User: What surface of the target does this binder cover? The target is a PRD domain-containing protein from Serratia, possibly a single domain of it, and the binder is a 65-residue minibinder.

Target: MHQGLNTLRQAKVIDEDIYQGMLAVVEQLQQHCQCPLPAEQGWLAIAHMANALMRCRQQQTVSPLDNEILAEIAEAGKLEVLRELNNALMKNFTLELHPDEEGYLLVNWYSLSKA

Starting binder: SRKRKLYKYLIKSYRDLKERIEKAAEEMEEESDDDDDEELVEALYKAIGEIDEAIEKLEKLIKEQ

Here is the predicted structure of the unmutated complex.
Amino acid sequence: MHQGLNTLRQAKVIDEDIYQGMLAVVEQLQQHCQCPLPAEQGWLAIAHMANALMRCRQQQTVSPLDNEILAEIAEAGKLEVLRELNNALMKNFTLELHPDEEGYLLVNWYSLSKA
Amino acid sequence: SRKRKLYKYLIKSYRDLKERIEKAAEEMEEESDDDDDEELVEALYKAIGEIDEAIEKLEKLIKEQ
């Protein structure tokens, strides 16, 4: 997981400050779950967030998330918990998260929680 | 279904990440002959393969829905 993030940093896919913040995100997620993150699903979730932050920094647009997907997360009883988790993770960064990227990150964390 | 939409959104995000990594790998191959850059390019292609595997798993889940 750290090696994959370092690869993205070295290739300049992600900026240095995003790399450093994502190392903290990994640690915080492991503390939250009280277990190591799954190798494959954890890596993909981390890479997804790092890329989403780069999109926000570069002011790239994404398609709005379908409200039916958010409704699925809400019906599972996880929308508020995952939104608060995401807000805590975003404290490692000083950039502004686009509202449509928030939805993608919630899907990201929801998918990881089912792994 | 909503699960199909969820899996399709993940695939879209993973494809965007894959394309960024592919662009970075192609640019490095064109601009450098350094041995250290070769190891980095190999790591980028490994990451691309891992993303492709995740997309294939999601596509299978969509078909099973």

Reply: It covers a mostly helical surface. The binder's first helix runs from the target's acidic D66, E68, E72 and E75, over a hydrophobic patch around I69, Y104 and V107, to the polar H48, N51 and R55. Its second helix lies against target T7, Q10 and A11, and against E40, W43 and L44. All structures here are modeled, so every effect on binding is a prediction, not a measurement.

User: Each round builds on the incumbent, the best design so far. What do the binder substitutions I21M and L40F do?

Reply: The predicted effect is negative. Methionine still meets target L8, and phenylalanine keeps leucine's partners, target T7, Q10 and A11. Elsewhere, binder M28 leaves target A11, and binder Y9 loses its hydrogen bond to the target's P64 backbone. The larger ring may fit less well, but neither substitution is tested alone.

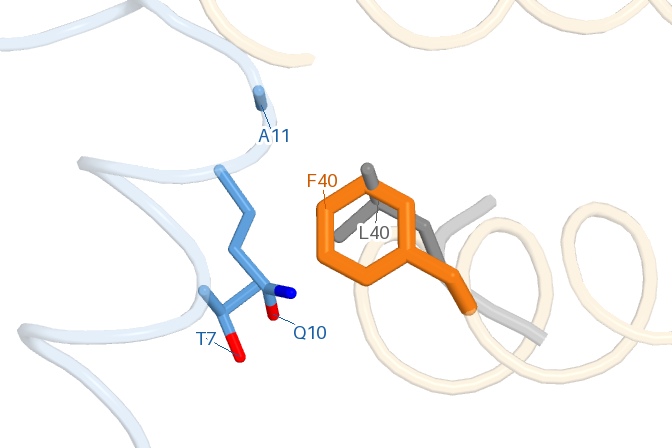
L40F beside target T7, Q10 and A11, with the old side chain gray, the new one orange and target residues blue. The close-ups each come from a single predicted structure, whose polar contacts are dashed; the description keeps to bonds found in a majority of the models.

User: What about L10I, D34S, E50I and K57R?

Reply: The predicted effect is neutral, so the starting design stays. Binder position 50 trades a hydrogen bond to target W43 for packing against E40, W43 and L44, and binder A47 and I51 also reach W43. The other substitutions leave their contacts unchanged. Losses at binder R2, L6 and Y9 may offset the gain.

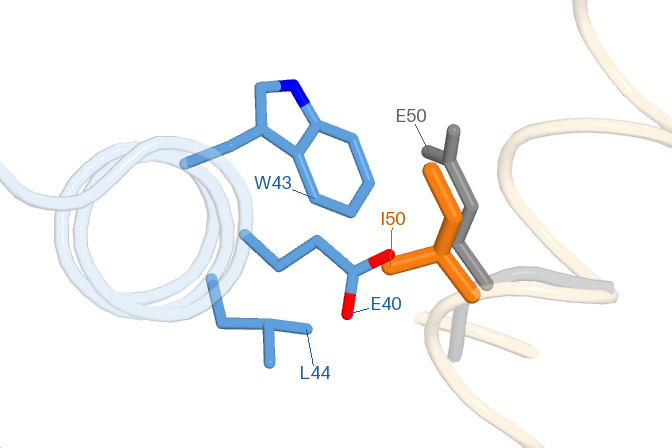
E50I with target E40, W43 and L44.

User: And K5R with Y14I?

Reply: This pair has a negative predicted effect. Arginine keeps the salt bridge to target D66 but not the one to E68, despite carrying the same charge as lysine. Isoleucine touches target H48 as well as L44, while binder R2, L6 and Y9 shed contacts, suggesting a looser start to the first helix.

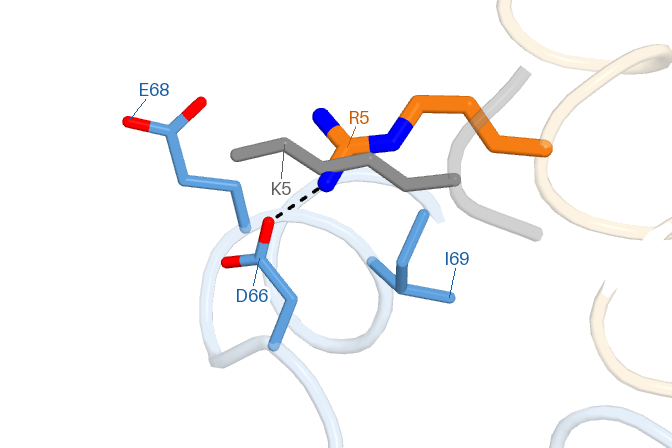
K5R near target D66, E68 and I69.

User: How do K3H, K5V, L44V and A54L fare?

Reply: The prediction is negative. Valine at binder position 5 still meets target I69 but cannot form salt bridges with D66 and E68. The shorter valine at 44 only grazes target T7 and A11, while positions 3 and 54 change little. Lost charge pairing and thinner packing are both plausible causes.

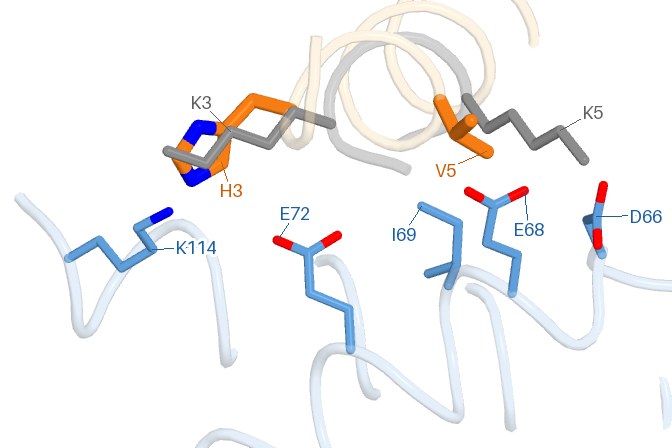
K5V and K3H with target D66, E68, I69, E72 and K114.

User: What happens with D34S and D37A?

Reply: Predicted binding is essentially unchanged. Neither position, in the binder's loop or at the start of its second helix, holds a steady target contact before or after. Binder L6 slips off target I69 and binder M28 off target A11, at no evident cost.

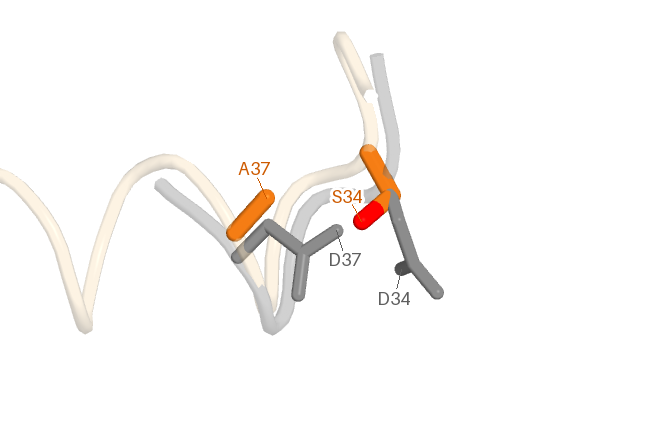
D34S and D37A, with no target residue close enough to draw.

User: What comes of R2G, K5Y, L17F and L44I?

Reply: The predicted effect is strongly negative, and the binder has no reliable placement from which to read new contacts. The substitutions remove the charges that paired with target D66, E68 and E75, and put a ring where binder L17 met target A47 and N51. Either could matter.

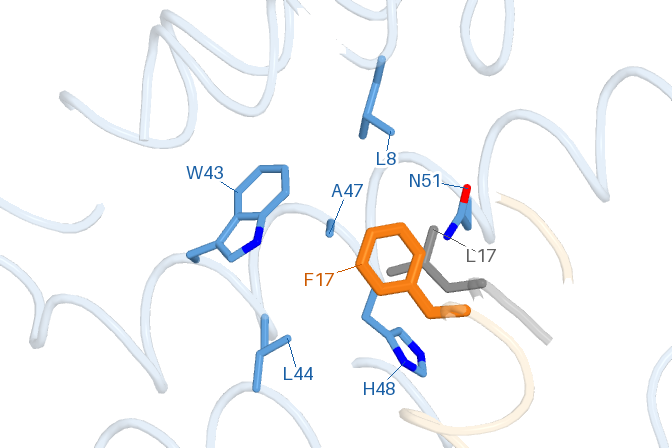
L17F among target L8, W43, L44, A47, H48 and N51.

User: And L10E with L44F?

Reply: They have a large negative predicted effect, leaving the binding mode uncertain. Binder L10 lies against target V107 in the incumbent, and binder L44 against target T7 and A11. Burying a charge at the former site or crowding the latter might explain the result.

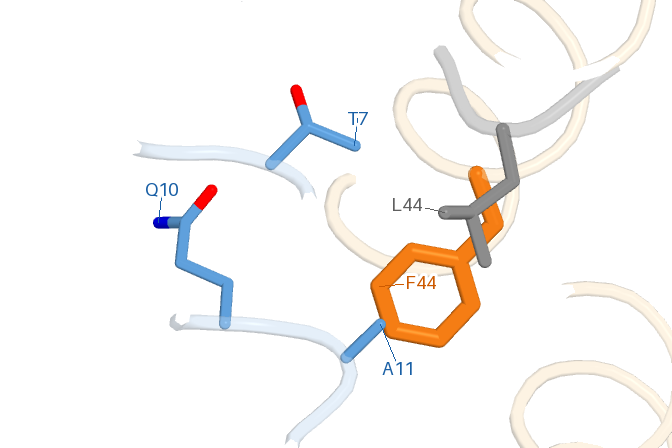
Binder L44F beside target T7, Q10 and A11.

User: What do I21R, A43L, I51A and K57M give?

Reply: The prediction is strongly negative, with no dependable model of the complex. Arginine brings a charge to where binder I21 touched the hydrophobic target L8, and methionine cannot keep binder K57's salt bridge to target E40. The size changes at the lightly engaged binder positions 43 and 51 could also contribute.

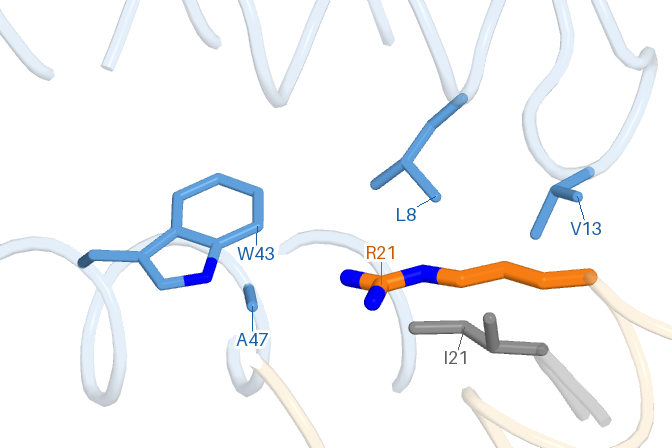
I21R with target L8, V13, W43 and A47.

User: How about K5Q, Y9R, Y14H and A24F?

Reply: The modeled effect is strongly negative, and the new contacts cannot be trusted. Binder K5's charge is gone, as is the Y9 ring that rested on target L65, I69 and Y104. Phenylalanine also adds bulk near target A11 and V13, where there may be little room.

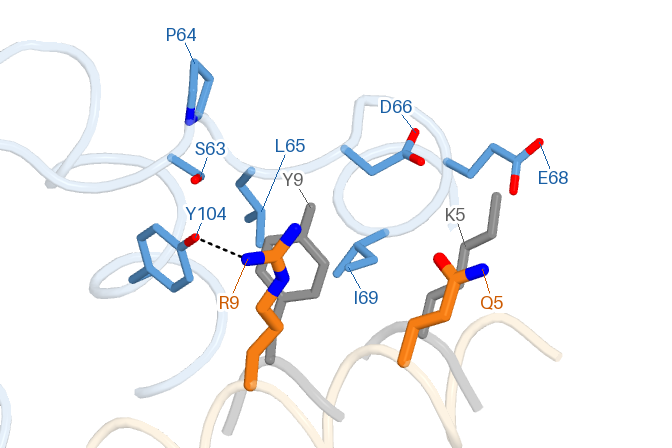
Y9R and K5Q near target L65, D66, E68, I69 and Y104.

User: What follows from R2M, K3Q, M28W and L40K?

Reply: A negative predicted effect. Methionine at binder position 2 lies along target E68, I69 and E72 but forfeits the salt bridge to E75. Glutamine and tryptophan find no steady partner, and lysine only brushes target Q10 where leucine covered T7, Q10 and A11. Both ends of the interface appear to suffer.

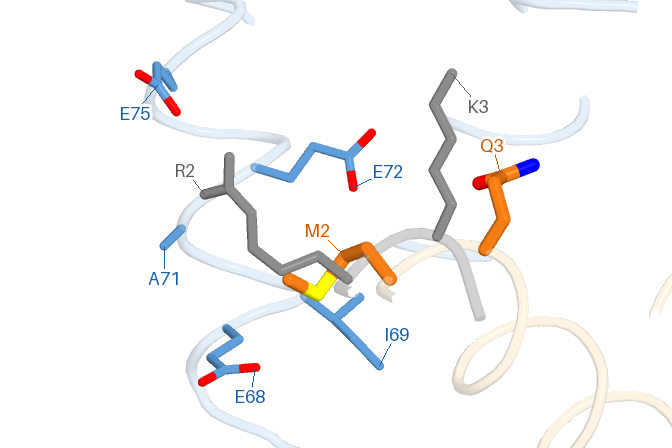
R2M and K3Q with target E68, I69, E72 and E75.

User: And Y9M, Y14I, D16Q and R20H?

Reply: Together they come out negative in the prediction. Methionine keeps hydrophobic packing but loses tyrosine's hydrogen bonds to the target backbone, and isoleucine hardly reaches target L44. Glutamine gives up the hydrogen bond to target N51 and the salt bridge to R55. Histidine bonds to N51 but no longer to Q58 or Q60, so a depleted polar network is a likely contributor.

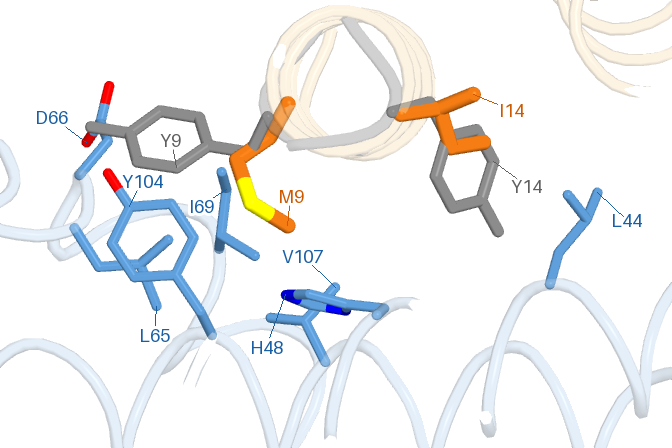
Y9M and Y14I with target L44, H48, L65, I69, Y104 and V107.

User: What do L6M and S13Q do?

Reply: The predicted effect is positive, and both carry forward into the new incumbent. Flexible methionine retains target I69, V107 and Y110 and adds E72. Glutamine, longer than serine, keeps the hydrogen bond to target H48 and extends another to R55. Added reach may explain the gain, though the credit cannot be divided. Binder Y9's bond to target P64 disappears here too, so it seems dispensable.

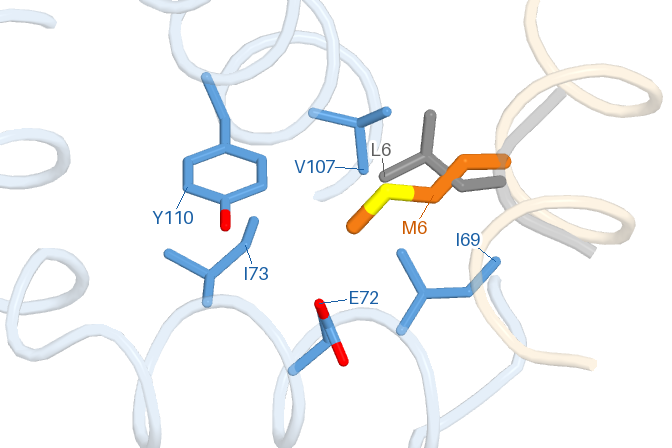
L6M among target I69, E72, I73, V107 and Y110.

User: On that incumbent, what about R2I, Y9L, Q13F and L40V?

Reply: The predicted effect is neutral, and none is kept. Isoleucine drops the salt bridges to target E72 and E75, and phenylalanine drops the hydrogen bonds to H48 and R55. Hydrophobic contact may compensate, since phenylalanine rests on target H48 and Y104, and leucine on Y104 and V107. Valine leaves target T7, which binder A43 picks up.

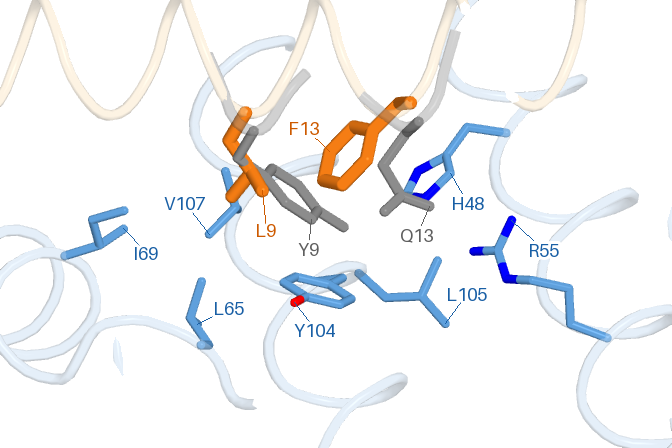
Y9L and Q13F with target H48, R55, L65, Y104 and V107.

User: And Q13F with L17F, R20Y and L40R?

Reply: This combination is strongly negative in the prediction, with no convincing placement. Q13F was tolerated in the previous round, so suspicion falls more on its companions. They put rings near target N51, remove the arginine that bonded to N51 and Q58, and bring a charge to the patch around target A11.

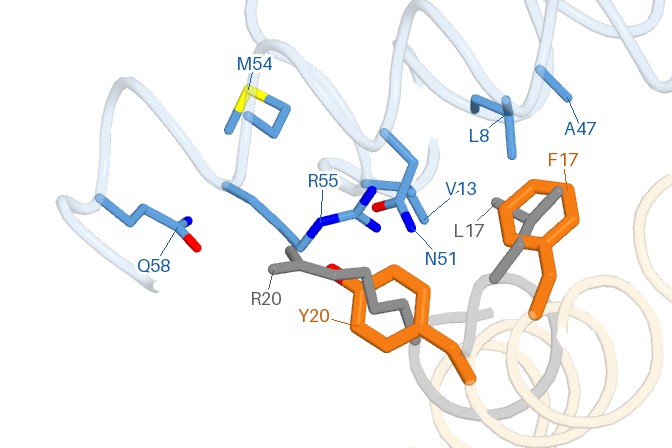
R20Y and L17F near target A47, N51, M54, R55 and Q58.

User: How do Y9F, Q13H, L44F and K57H turn out?

Reply: The computed effect is large and negative, and the bound geometry is unresolved. The replaced residues engaged target L65 and Y104, H48 and R55, T7 and A11, and E40, respectively. Binder L44F has now appeared in two such rounds, which suggests crowding without isolating it.

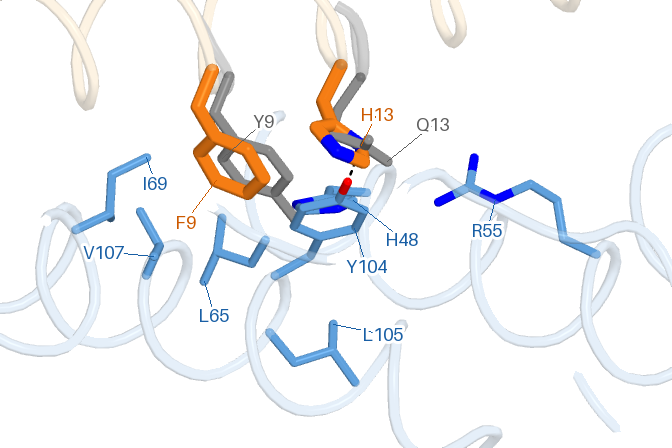
Y9F and Q13H with target H48, R55, L65 and Y104.

User: What about Q13G, A54G, K57R and Q65A?

Reply: The prediction stays about level, and the incumbent stands. Glycine at binder position 13 loses the hydrogen bonds to target H48 and R55, and glycine at 54 scarcely meets target L44. Arginine preserves the salt bridge to target E40, and the terminal alanine has no steady partner. New packing by binder Y14 on target H48 and binder E50 on target W43 may compensate.

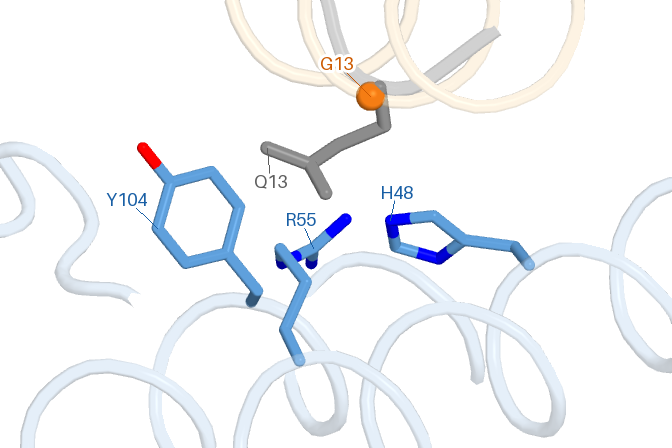
Q13G beside target H48, R55 and Y104.

User: And K8G with Y14H?

Reply: Their predicted effect is neutral, so neither carries forward. Binder position 8 has no steady contact either way. Histidine stays against target L44 and gains a hydrogen bond to H48, but binder Q13 loses its own bond to that residue, which looks like an exchange of partners.

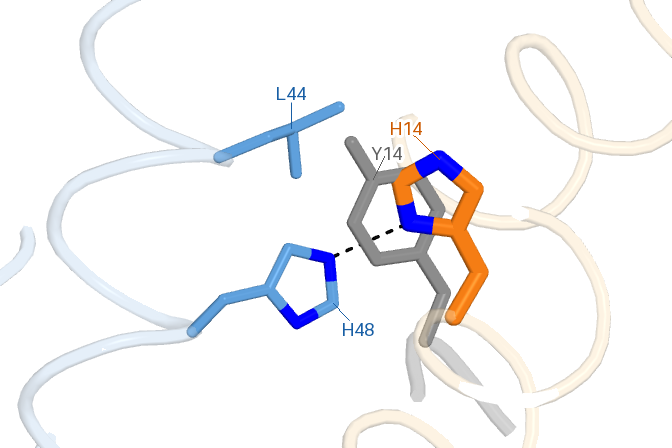
Y14H with target L44 and H48.

User: What do M6F, R20L, L44V and E50T give?

Reply: A strongly negative predicted effect, with a complex too uncertain to interpret. Leucine cannot reproduce binder R20's hydrogen bonds to target N51 and Q58, and rigid phenylalanine may not fit where methionine lay between target I69 and Y110. The second helix also gets shorter side chains facing target T7 and W43.

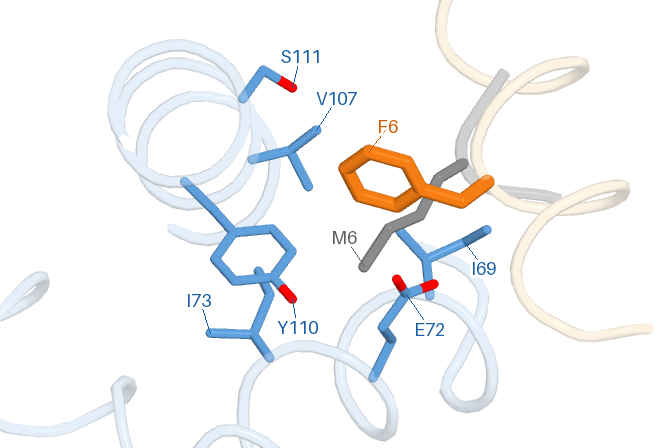
M6F among target I69, E72, V107 and Y110.

User: How about K3L, L10I, E26K and E50I?

Reply: The predicted effect is positive, and all four join the incumbent. Binder I10 sits against target V107, where leucine had come to only graze S111. Binder I50 exchanges the hydrogen bond to target W43 for packing on E40, W43 and L44, and binder A47 and I51 close on W43 too. Binder positions 3 and 26 make no steady contact, while K12, A54 and K57 lose theirs.

A broader hydrophobic contact, with one less acid near target E40, may underlie the gain. However, L10I and E50I were also part of the neutral second round, so the background or the accompanying substitutions seem to matter.

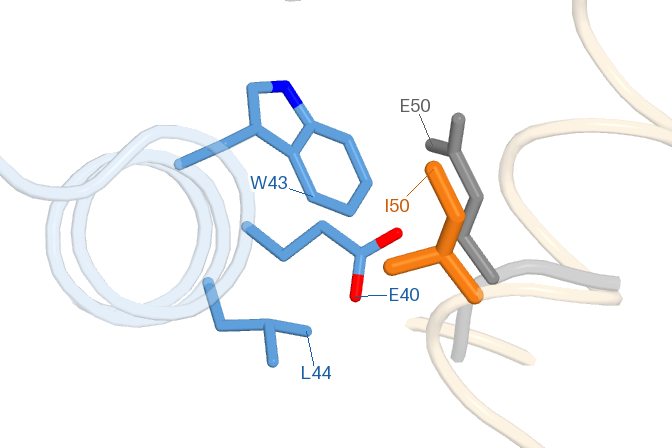
E50I against target E40, W43 and L44.

User: Which design is best overall?

Reply: The current incumbent, which carries K3L, L6M, L10I, S13Q, E26K and E50I. Against the start, the predicted effect is strongly positive, and the interface is modeled with confidence.

Final binder: SRLRKMYKYIIKQYRDLKERIEKAAKEMEEESDDDDDEELVEALYKAIGIIDEAIEKLEKLIKEQ

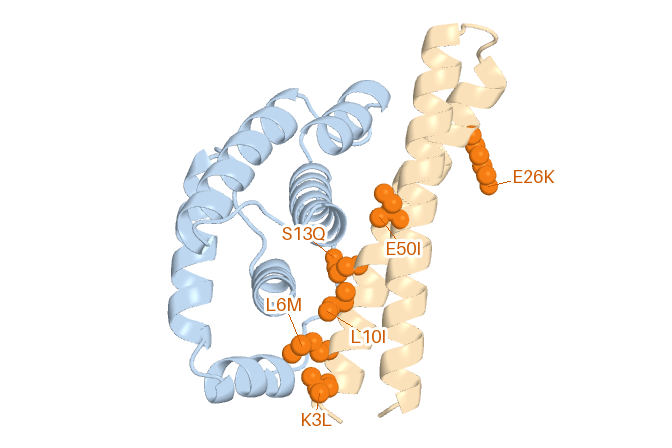
The whole final complex, with the target pale blue, the binder pale orange and side chains that differ from the start as orange spheres.

User: What does this target want from a binder?

Reply: The predictions favor hydrophobic packing on either side of a polar center. On the first helix, that means binder M6, Y9 and I10 over the target's I69, Y104 and V107 patch, with basic R2 and K5 facing the neighboring acids. In the center, binder D16 and R20 supply charge pairing and hydrogen bonds to target N51, R55, Q58 and Q60. Binder Q13 joins that network, though its position tolerates phenylalanine or glycine in some combinations.

They also favor medium aliphatic side chains: binder L17 at target A47, binder I21 at target L8, binder L40 and L44 at target T7 and A11, and binder I50 and I51 at target W43.

Every round that replaces binder K5, L17, I21, R20 or L44 has a negative predicted effect, although each includes other substitutions. With that caveat, the predictions argue against rings at binder positions 17 and 44, charges at 10, 21 and 40, and giving up the polar contacts of K5, D16 and R20.